# Side-chain changes in an antibody Fv modelled against a Vibrionaceae acyltransferase

The binder covers a patch of helices and loops, mixing hydrophobic and charged side chains, on a phospholipid/glycerol acyltransferase domain-containing protein from Vibrionaceae. All structures and effects reported here are computed by structure prediction, not measured.

Target sequence: MIMYKIAHYLSKLLVKLLYRIDANGIEGIPETGAAVIAPNHVSYIDALLILAISKRPAKFVMWYKIYENKYLNWFFKRAGIIPIASPRESMHYFKSAFEKIEGALSNGELVVFFPEGGITHDGELQEIKGGIEYVIKKTPVPVIPVGLSGVYGSYFSRSKKKPLLGKWLRKLKIKIGDPIAPDKLSKECVYRSLKSLTESKVQYNP

Starting Fv: VH: QVQLVQSGAEVKKPGASVKVSCKASGYTITDGFMHWVRQAPGQGLEWIGEFFKKYSYINYNEKFKSKATMTVDTSTNTAYMELSSLRSEDTAVYYCASDEEKGDKLLIVYWGQGTLVTVSS VL: DIQMTQSPSSLSASVGDRVTITCSASSSDSTNYWYQQKPGKAPKLLIYDASTLQSGVPSRFSGSGSGTDYTFTISSLQPEDIATYYCQQDDPTLTTFGQGTKVEIK

This is the structural model for those sequences.
């Protein structure tokens, strides 16, 4: 708890040095009880942005190659980071990630799970992967969609057009959406919620 | 003894749909990927997609995303692939294939016998 | 998308010859597999992880390589090795087969 508070305020400070944050609806993150926070994934700093707005401890799901960084692994372990891999990369990490998510949710904790399964290459919301449906079926909890916008094209995104150094201080919008009840959770529901929170003009059509 | 047994050959007219079945025995179909691969006459292999039912994990080759729909019926241990809006270039042998887990890896080892789908006027 | 170039597209060799097939990919963050397909049959996995033989595969088959460039070798070609050979490469979400190499006996 104290370690999380320190990390929360340090991340808040760091993000303020790099960006202007406009966060709307932070009170929508439950103060107690288990939930999945489901942000879109735009940049390498998305976890830092979520950490900056959540005062409540949460367990982050992270790609196993980043988790295994020899300089940061000690921190990730202490922070309770849940490493994940695709089934083709490692069935062990893939299966153990869902076991650890189930365990965390069963203990009444928050889990941050990026439902796209990867960082966008073009700034558009990607197709929602089935992992979120599996998680909620195994452990029924509310899903809190979080829209991250204004980050694509930053130094820490996958954009091919990297900004000049002075443009790092761009305005970032963080929008917390209404909870999705576990009995109404679907990939399509998550997609629509995230789409509306990221201010895209493209309508979702099947 | 893992076996994949596919439905029989089909002849279809352009614009129709076809649904190819793949019945698995010797394992539970939800325990790994079911892959679909096609091979046009005299051509190489084209991967259509994969479906890991237990985790609702589906990936399509972009070329086939609007053409193919993969499903699984867990009660009959059977995978299905439906091809819509058939064209003559969809004439091919369609294979289902499944993985063997070896250590931390998934290997495509088990193949169905193939289903010839012929699209002709 | 993984772009794959398998070379040669066909070859003809004598029994006992060493046969080499290459596979090049546009991406280096993938894994490599080799398959044999005999006429009228489904493909058969021979090699996974670039160099590991599948169970029951004769030792005359071997694979090597890393990154974007992989090689498949039959150390001493046998009559029963007449087939088309395919490389496969994966990234975390996409599987791609090479176009195939038809191997024949002179």
């Amino acid at each position: 708890m104290i370690m999380y508070k320190i990390a929360h305020y340090l991340s808040k400070l760091l993000v303020k040095l790099l960006y202007r944050i406009d966060a709307n609806g932070i009170e929508g993150i439950p103060e107690t009880g288990a939930a999945v926070i489901a942000p879109n994934h735009v940049s390498y700093i998305d976890a830092l942005l979520i950490l900056a707005i959540s005062k409540r401890p949460a367990k982050f799901v992270m790609w196993y190659k980043i988790y295994e960084n020899k300089y940061l692994n000690w921190f990730f372990k202490r922070a309770g980071i849940i490493p994940i891999a695709s089934p083709r990369e490692s069935m062990h990490y893939f299966k153990s990630a869902f076991e650890k998510i189930e365990g965390a949710l069963s203990n009444g904790e928050l889990v941050v799970f990026f439902p796209e399964g990867g960082i966008t290459h073009d700034g558009e919301l990607q197709e929602i992967k089935g992992g979120i449906e599996y998680v909620i079926k195994k452990t029924p909890v509310p899903v809190i969609p979080v829209g991250l916008s204004g980050v694509y094209g930053s130094y820490f995104s996958r954009s091919k057009k990297k900004p000049l150094l002075g443009k790092w201080l761009r305005k970032l919008k963080i929008k917390i959406g209404d909870p999705i009840a576990p009995d109404k959770l679907s990939k399509e529901c998550v997609y629509r919620s995230l789409k509306s929170l990221t201010e895209s003009k493209v309508q979702y059509n099947p | 003894q893992v076996q994949l047994v596919q439905s029989g050959a089909e002849v279809k007219k352009p614009g129709a749909s076809v649904k190819v079945s793949c019945k698995a025995s010797g394992y539970t179909i939800t325990d790994g990927f079911m892959h679909w691969v096609r091979q046009a006459p005299g051509q190489g292999l084209e991967w259509i997609g994969e479906f890991f039912k237990k985790y609702s994990y589906i990936n399509y080759n972009e070329k086939f995303k609007s053409k193919a729909t993969m499903t699984v019926d867990t009660s009959t241990n059977t995978a299905y692939m439906e091809l819509s809006s058939l064209r003559s270039e969809d004439t091919a042998v369609y294979y289902c294939a499944s993985d063997e887990e070896k250590g931390d890896k998934l290997l495509i080892v088990y193949w169905g016998q193939g289903t010839l789908v012929t699209v002709s006027s | 998308d993984i772009q794959m170039t398998q070379s040669p597209s066909s070859l003809s060799a004598s029994v006992g010859d060493r046969v080499t097939i290459t596979c090049s990919a546009s991406s280096s963050d993938s894994t490599n597999y080799w398959y044999q397909q005999k006429p009228g049959k489904a493909p058969k996995l021979l090699i996974y992880d670039a160099s590991t033989l599948q169970s029951g595969v004769p030792s005359r088959f071997s694979g090597s390589g890393s990154g974007t460039d992989y090689t498949f070798t039959i150390s001493s070609l046998q009559p029963e090795d007449i087939a088309t050979y395919y490389c496969q490469q994966d990234d975390p979400t996409l599987t791609t087969f090479g176009q195939g190499t038809k191997v024949e006996i002179k």

Numbering is sequential along each chain. Binder residues carry HC (heavy chain) or LC (light chain), and unprefixed residues belong to the target. Each variant is built on and compared with the reference, the best design so far.

Initially, CDR-H2 lies against M91, F94, F98 and Y134, CDR-H3 meets P87, S90–H92 and K95, and HC E50 and LC D90 pair with R88.

## 1. HC N59D + LC D90R

The HC N59D + LC D90R variant brings no predicted gain or loss, and the reference stays. In CDR-L3, LC R90 replaces a salt bridge to R88 with a like charge. In CDR-H2, HC D59 trades a hydrogen bond to K129 for its own bridge to R88, which may compensate.

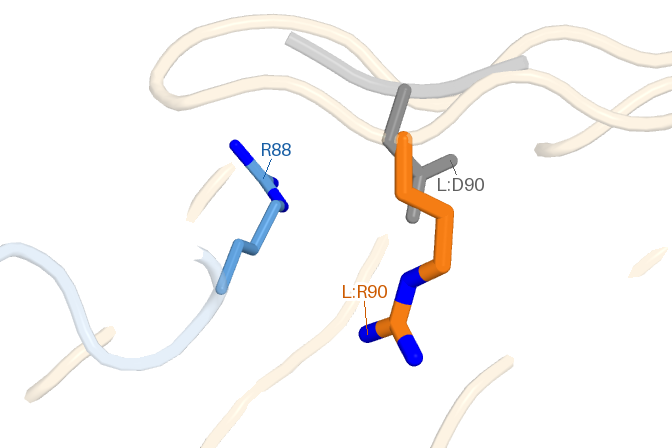
LC D90R beside R88, with the old side chain gray, the new one orange and target residues blue. In every panel, a dashed line is a polar contact in that particular model; only those that persist from model to model count as bonds in the text.

## 2. HC N59M + HC L106A

This variant is predicted to bind less tightly than the reference. HC M59 rests on G130 and Y134 instead of hydrogen-bonding to K129, while the smaller HC A106 in CDR-H3 still touches P87 and M91. The pose shifts and the salt bridges to E127 and K95 disappear, plausibly outweighing the new contacts.

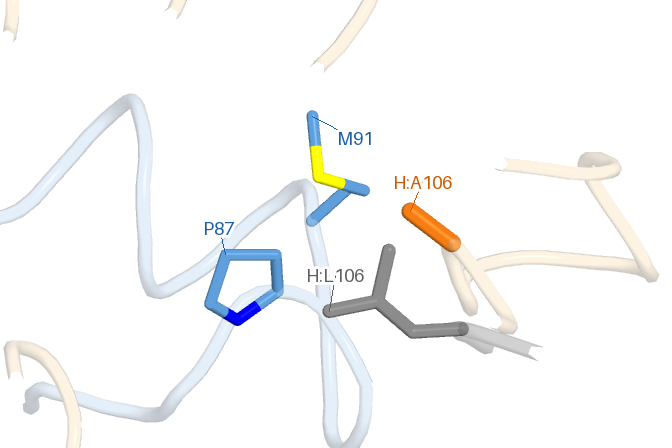
HC L106A with P87 and M91.

## 3. HC K54R + HC Y55L

Checked in silico, this pair looks like a large downgrade. In the reference, HC K54 only grazes Y134, whereas HC Y55 lies against F94, F98 and Y134. Losing that ring is the likelier cause, but the variant has no reliable pose to interpret.

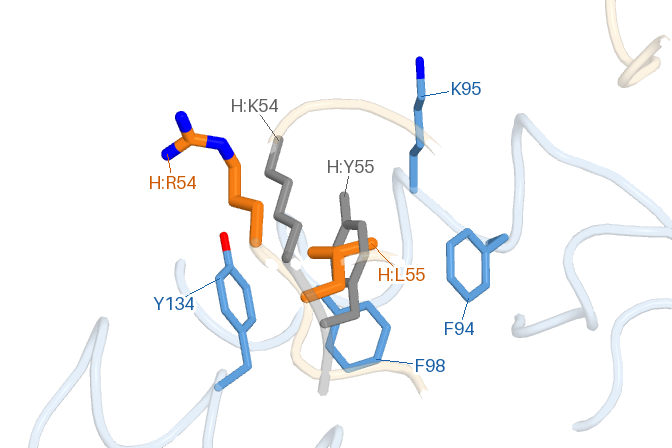
HC Y55L and HC K54R with F94, K95, F98 and Y134.

## 4. HC E101D + HC D104E

The HC E101D + HC D104E variant is dropped for weaker predicted binding. Both CDR-H3 residues keep their charge but lose steady contact. The shorter HC D101 no longer pairs with K95, and the longer HC E104 gives up hydrogen bonds to S90 and the backbone of M91 and H92. Reach appears to matter here.

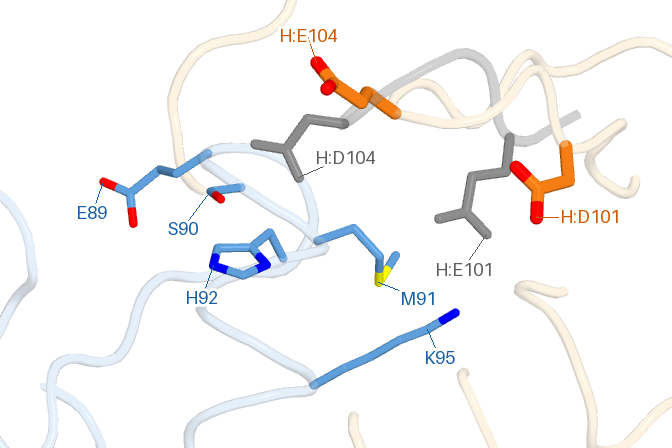
HC D104E and HC E101D with E89, S90, M91, H92 and K95.

## 5. HC F33P + HC F52Y

This variant is predicted to bind more tightly and becomes the reference. HC P33 in CDR-H1 relinquishes the phenylalanine's contact with P87, while HC Y52 in CDR-H2 extends its packing from M91 alone to P87, M91 and F94. The smaller proline may make room for the tyrosine, though neither change is isolated.

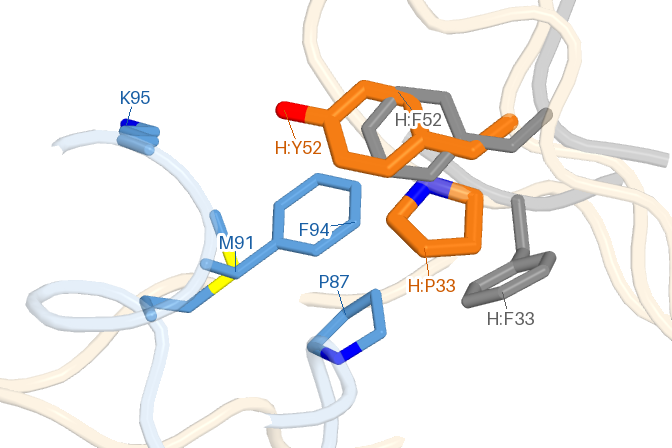
HC F52Y and HC F33P with P87, M91, F94 and K95.

## 6. HC Y52E + LC Y33S

In silico, this pair binds far worse. HC E52 only brushes P87 and F94, neighbouring HC Y57 loses F94, and LC S33 in CDR-L1 loses a marginal contact with R88. A carboxylate is probably a poor substitute for a ring on this nonpolar surface.

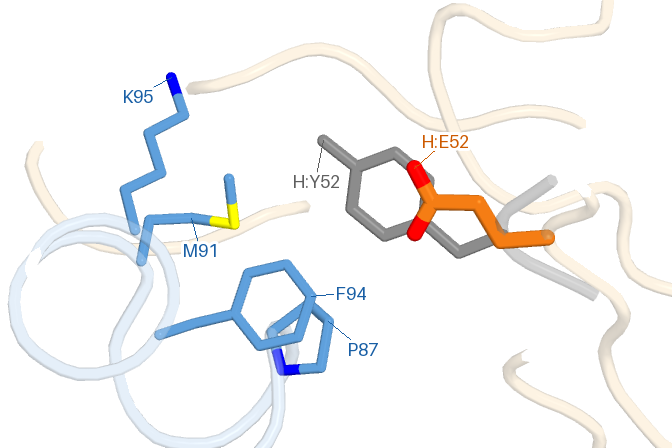
HC Y52E with P87, M91, F94 and K95.

## 7. HC I58E + LC T95V

The HC I58E + LC T95V variant is predicted to bind better and is kept as the reference. HC I58 in CDR-H2 has no steady contact, whereas glutamate pairs with K187, despite lying near the like-charged E127. In CDR-L3, valine turns a glancing contact with R88 into packing, and LC T93 settles onto S86 and E89. Either change could supply the gain.

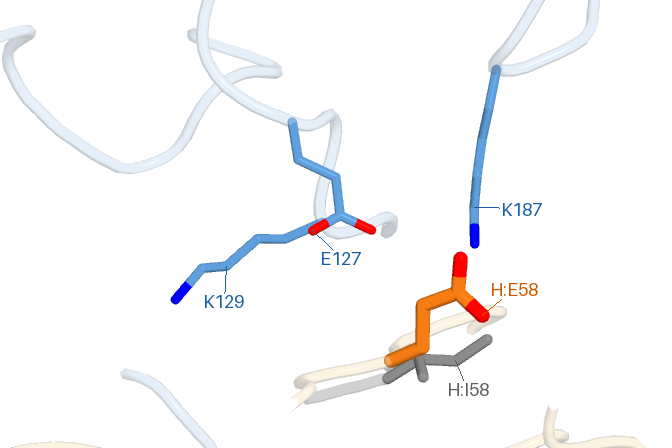
HC I58E with E127, K129 and K187.

## 8. HC Y55I + HC D99M

Predicted binding falls far below the reference. HC I55 keeps F94 but leaves F98 and holds Y134 only by a backbone hydrogen bond. HC M99 abolishes a CDR-H3 salt bridge to R88. The pose shifts, HC Y52 and HC Y57 leave P87, and new salt bridges elsewhere apparently cannot compensate.

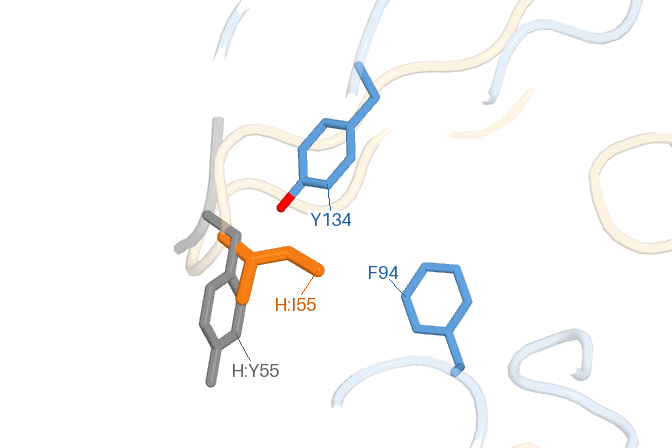
HC Y55I with F94 and Y134, the old binder overlaid on the new pose.

## 9. HC Y55F + LC V95T

Computationally, this pair is a downgrade. HC F55 retains the tyrosine's packing partners and adds K95. Restoring LC T95 loosens the contact with R88, and LC T93 leaves S86 and E89. The contacts implicate the light chain, although the missing tyrosine hydroxyl may also matter.

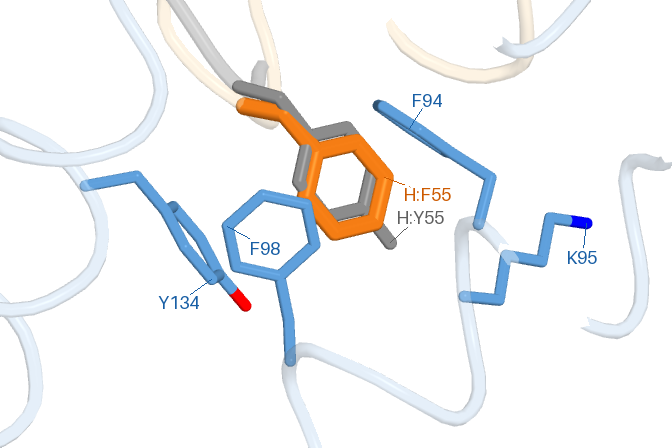
HC Y55F with F94, K95, F98 and Y134.

## 10. HC E101Q + LC D29Y

The HC E101Q + LC D29Y variant shows no predicted gain or loss and is set aside. HC Q101 still touches M91 but loses the salt bridge to K95, and LC Y29 in CDR-L1 loses one to the target's K65. Both bridges therefore seem dispensable here.

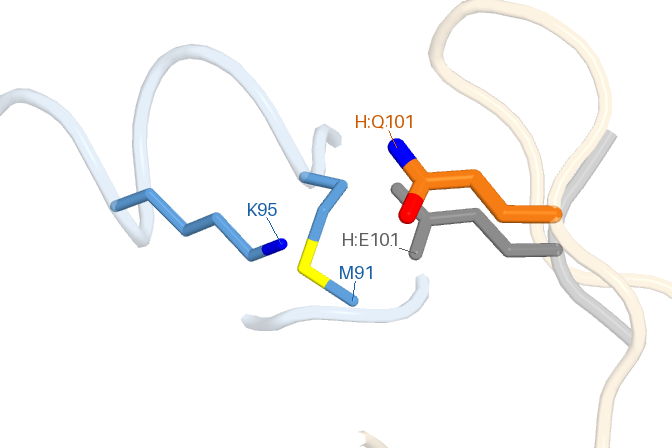
HC E101Q with M91 and K95.

## 11. HC Y55R + HC D104E

This variant is predicted to bind far less tightly. HC R55 lies along F94, K95 and Y134 and hydrogen-bonds to the K95 backbone, but misses F98. HC E104 again forfeits the aspartate's hydrogen bonds, merely resting on H92. Both losses may contribute.

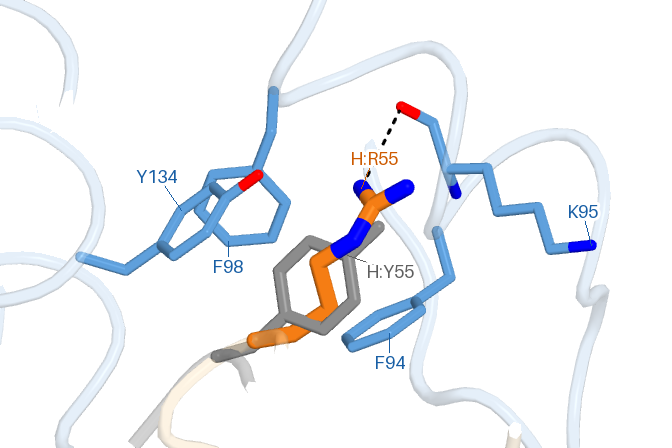
HC Y55R with F94, K95, F98 and Y134.

## 12. HC D104N + LC D29E

In silico, this pair is about even with the reference, which stays. HC N104 reproduces the aspartate's hydrogen bonds to S90, M91 and H92, and LC E29 preserves the bridge to the target's K65. Compared with variants 4 and 11, this suggests that length matters more than charge at HC 104.

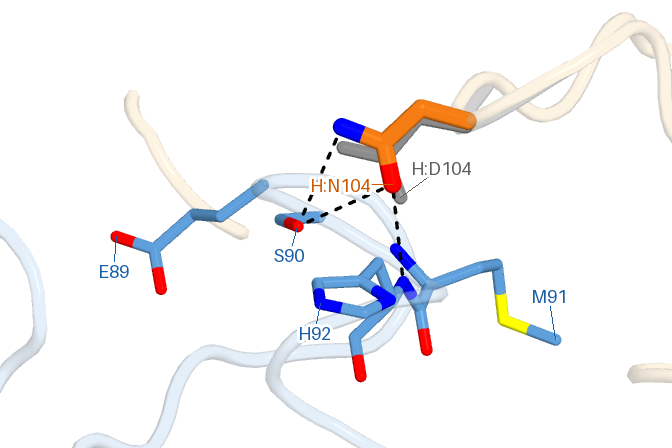
HC D104N with E89, S90, M91 and H92.

## 13. HC Y55E + LC V95N

The HC Y55E + LC V95N variant is dropped for much weaker predicted binding. HC E55 touches F94 and K95 but no longer packs against F98 or Y134, and LC N95 scarcely reaches R88. The pose shifts and P87 contacts are lost as in variant 8, consistent with the ring at HC 55 anchoring the binder.

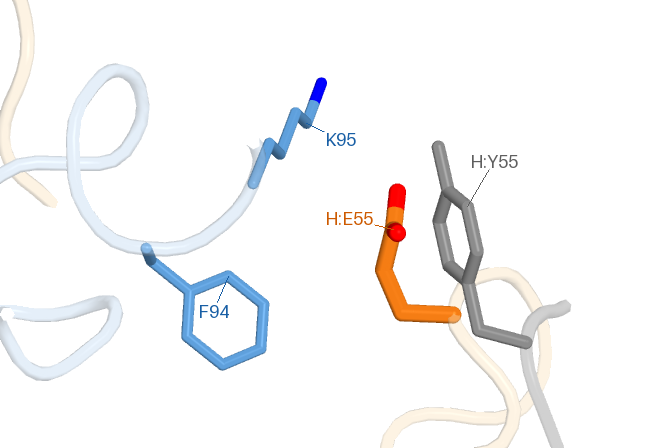
HC Y55E with F94 and K95, the old binder overlaid on the new pose.

## 14. LC T93F + LC V95W

This variant is predicted to bind less tightly. LC F93 leaves E89 and only skims S86. LC W95 still contacts R88, but HC E50 and HC I108 no longer pack against it, suggesting that extra CDR-L3 bulk disturbs the fit around the arginine.

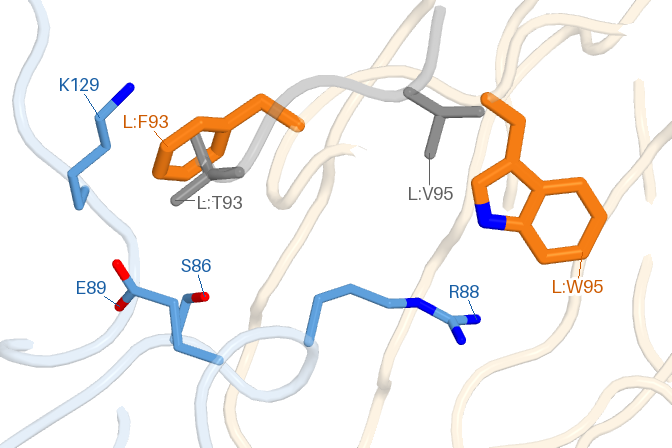
LC T93F and LC V95W with S86, R88, E89 and K129.

## 15. HC E58L + HC D99E

Modelling marks this pair as a downgrade. HC L58 gives up the K187 salt bridge for faint contacts. HC E99 keeps its bridge to R88, but nearby HC E101 loses M91 and K95. The missing K187 pairing is a plausible cause, as is a disturbed CDR-H3.

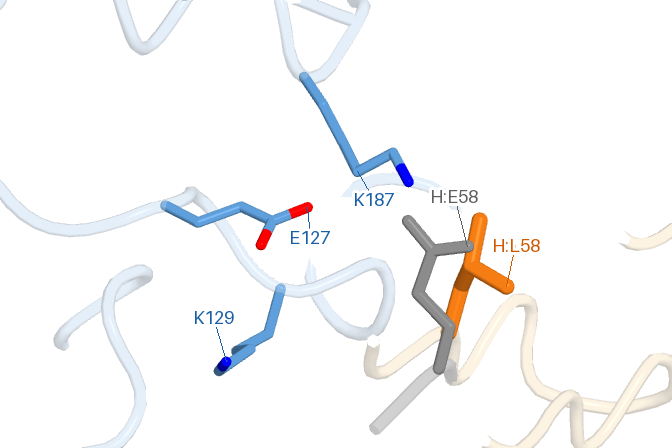
HC E58L with E127, K129 and K187.

## 16. HC S56L + HC L106E

The HC S56L + HC L106E variant is predicted to bind better and becomes the reference. Where serine only skims the surface, HC L56 in CDR-H2 packs against E133 and Y134. HC E106 leaves P87 but retains M91 and a backbone hydrogen bond to R88. HC P33 gains M91 and LC Y33 hydrogen-bonds to R88, while HC E101 loses M91 and K95. The leucine's added packing is an appealing explanation, but it is not tested alone.

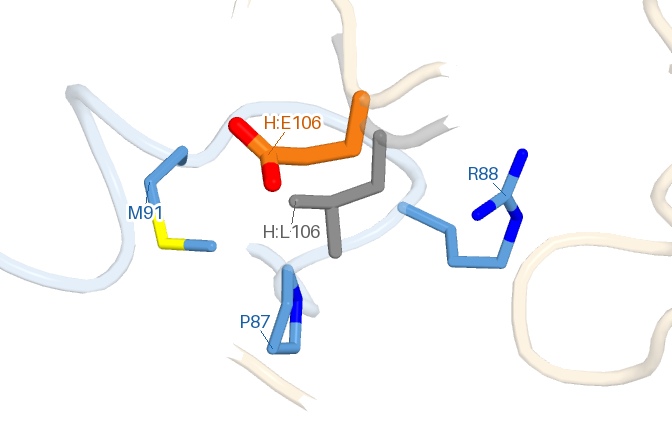
HC L106E with P87, R88 and M91.

## 17. HC H35D + HC Y55W

Predicted binding is weaker than the reference's. HC W55 keeps the tyrosine's partners, and HC D35 in CDR-H1 turns a marginal contact with R88 into a salt bridge. However, HC E106 and LC Y33 lose their hydrogen bonds to R88, and HC P33 leaves M91. With other salt bridges also gained, the contacts do not clearly explain the decline.

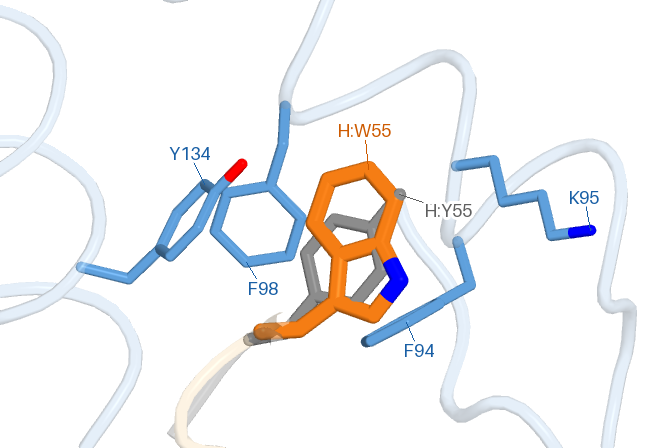
HC Y55W with F94, K95, F98 and Y134.

## Final design and target preferences

Variant 16 is the best overall, carrying HC F33P + HC F52Y + HC S56L + HC I58E + HC L106E + LC T95V. Its modelled interface is confident, and it is predicted to bind far better than the starting Fv.

Final Fv: VH: QVQLVQSGAEVKKPGASVKVSCKASGYTITDGPMHWVRQAPGQGLEWIGEFYKKYLYENYNEKFKSKATMTVDTSTNTAYMELSSLRSEDTAVYYCASDEEKGDKELIVYWGQGTLVTVSS VL: DIQMTQSPSSLSASVGDRVTITCSASSSDSTNYWYQQKPGKAPKLLIYDASTLQSGVPSRFSGSGSGTDYTFTISSLQPEDIATYYCQQDDPTLVTFGQGTKVEIK

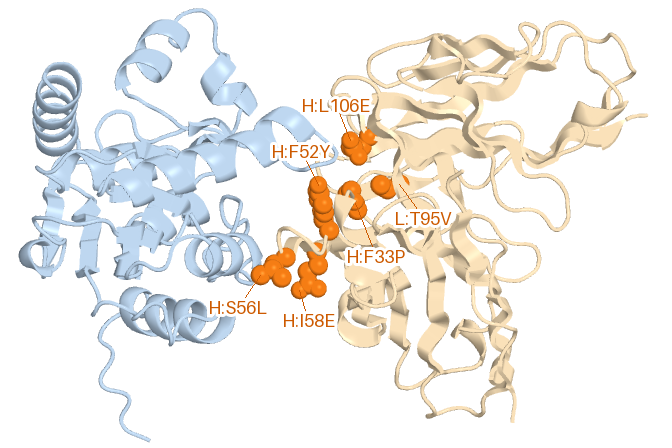
The final complex, with the target pale blue, the binder pale orange and side chains that differ from the start as orange spheres.

The predictions favor broad CDR-H2 packing across P87, M91, F94, F98 and Y134, using tyrosines at HC 52, 55 and 57 and leucine at HC 56. Every variant replacing HC Y55 fares worse, and far worse without an aromatic ring, although each includes a second change.

At R88, they favor acidic partners (HC D99, LC D90), hydrogen bonds from LC Y33 and through the backbone at HC E106, and compact nonpolar packing (HC I108, LC V95). HC E58 and framework residue HC K65 complement K187 and E127.

The modelled results argue against charged residues at HC 52 or 55, glutamate in place of aspartate or asparagine at HC 104, and bulky or polar replacements for LC V95. Additional salt bridges do not by themselves ensure better predicted binding.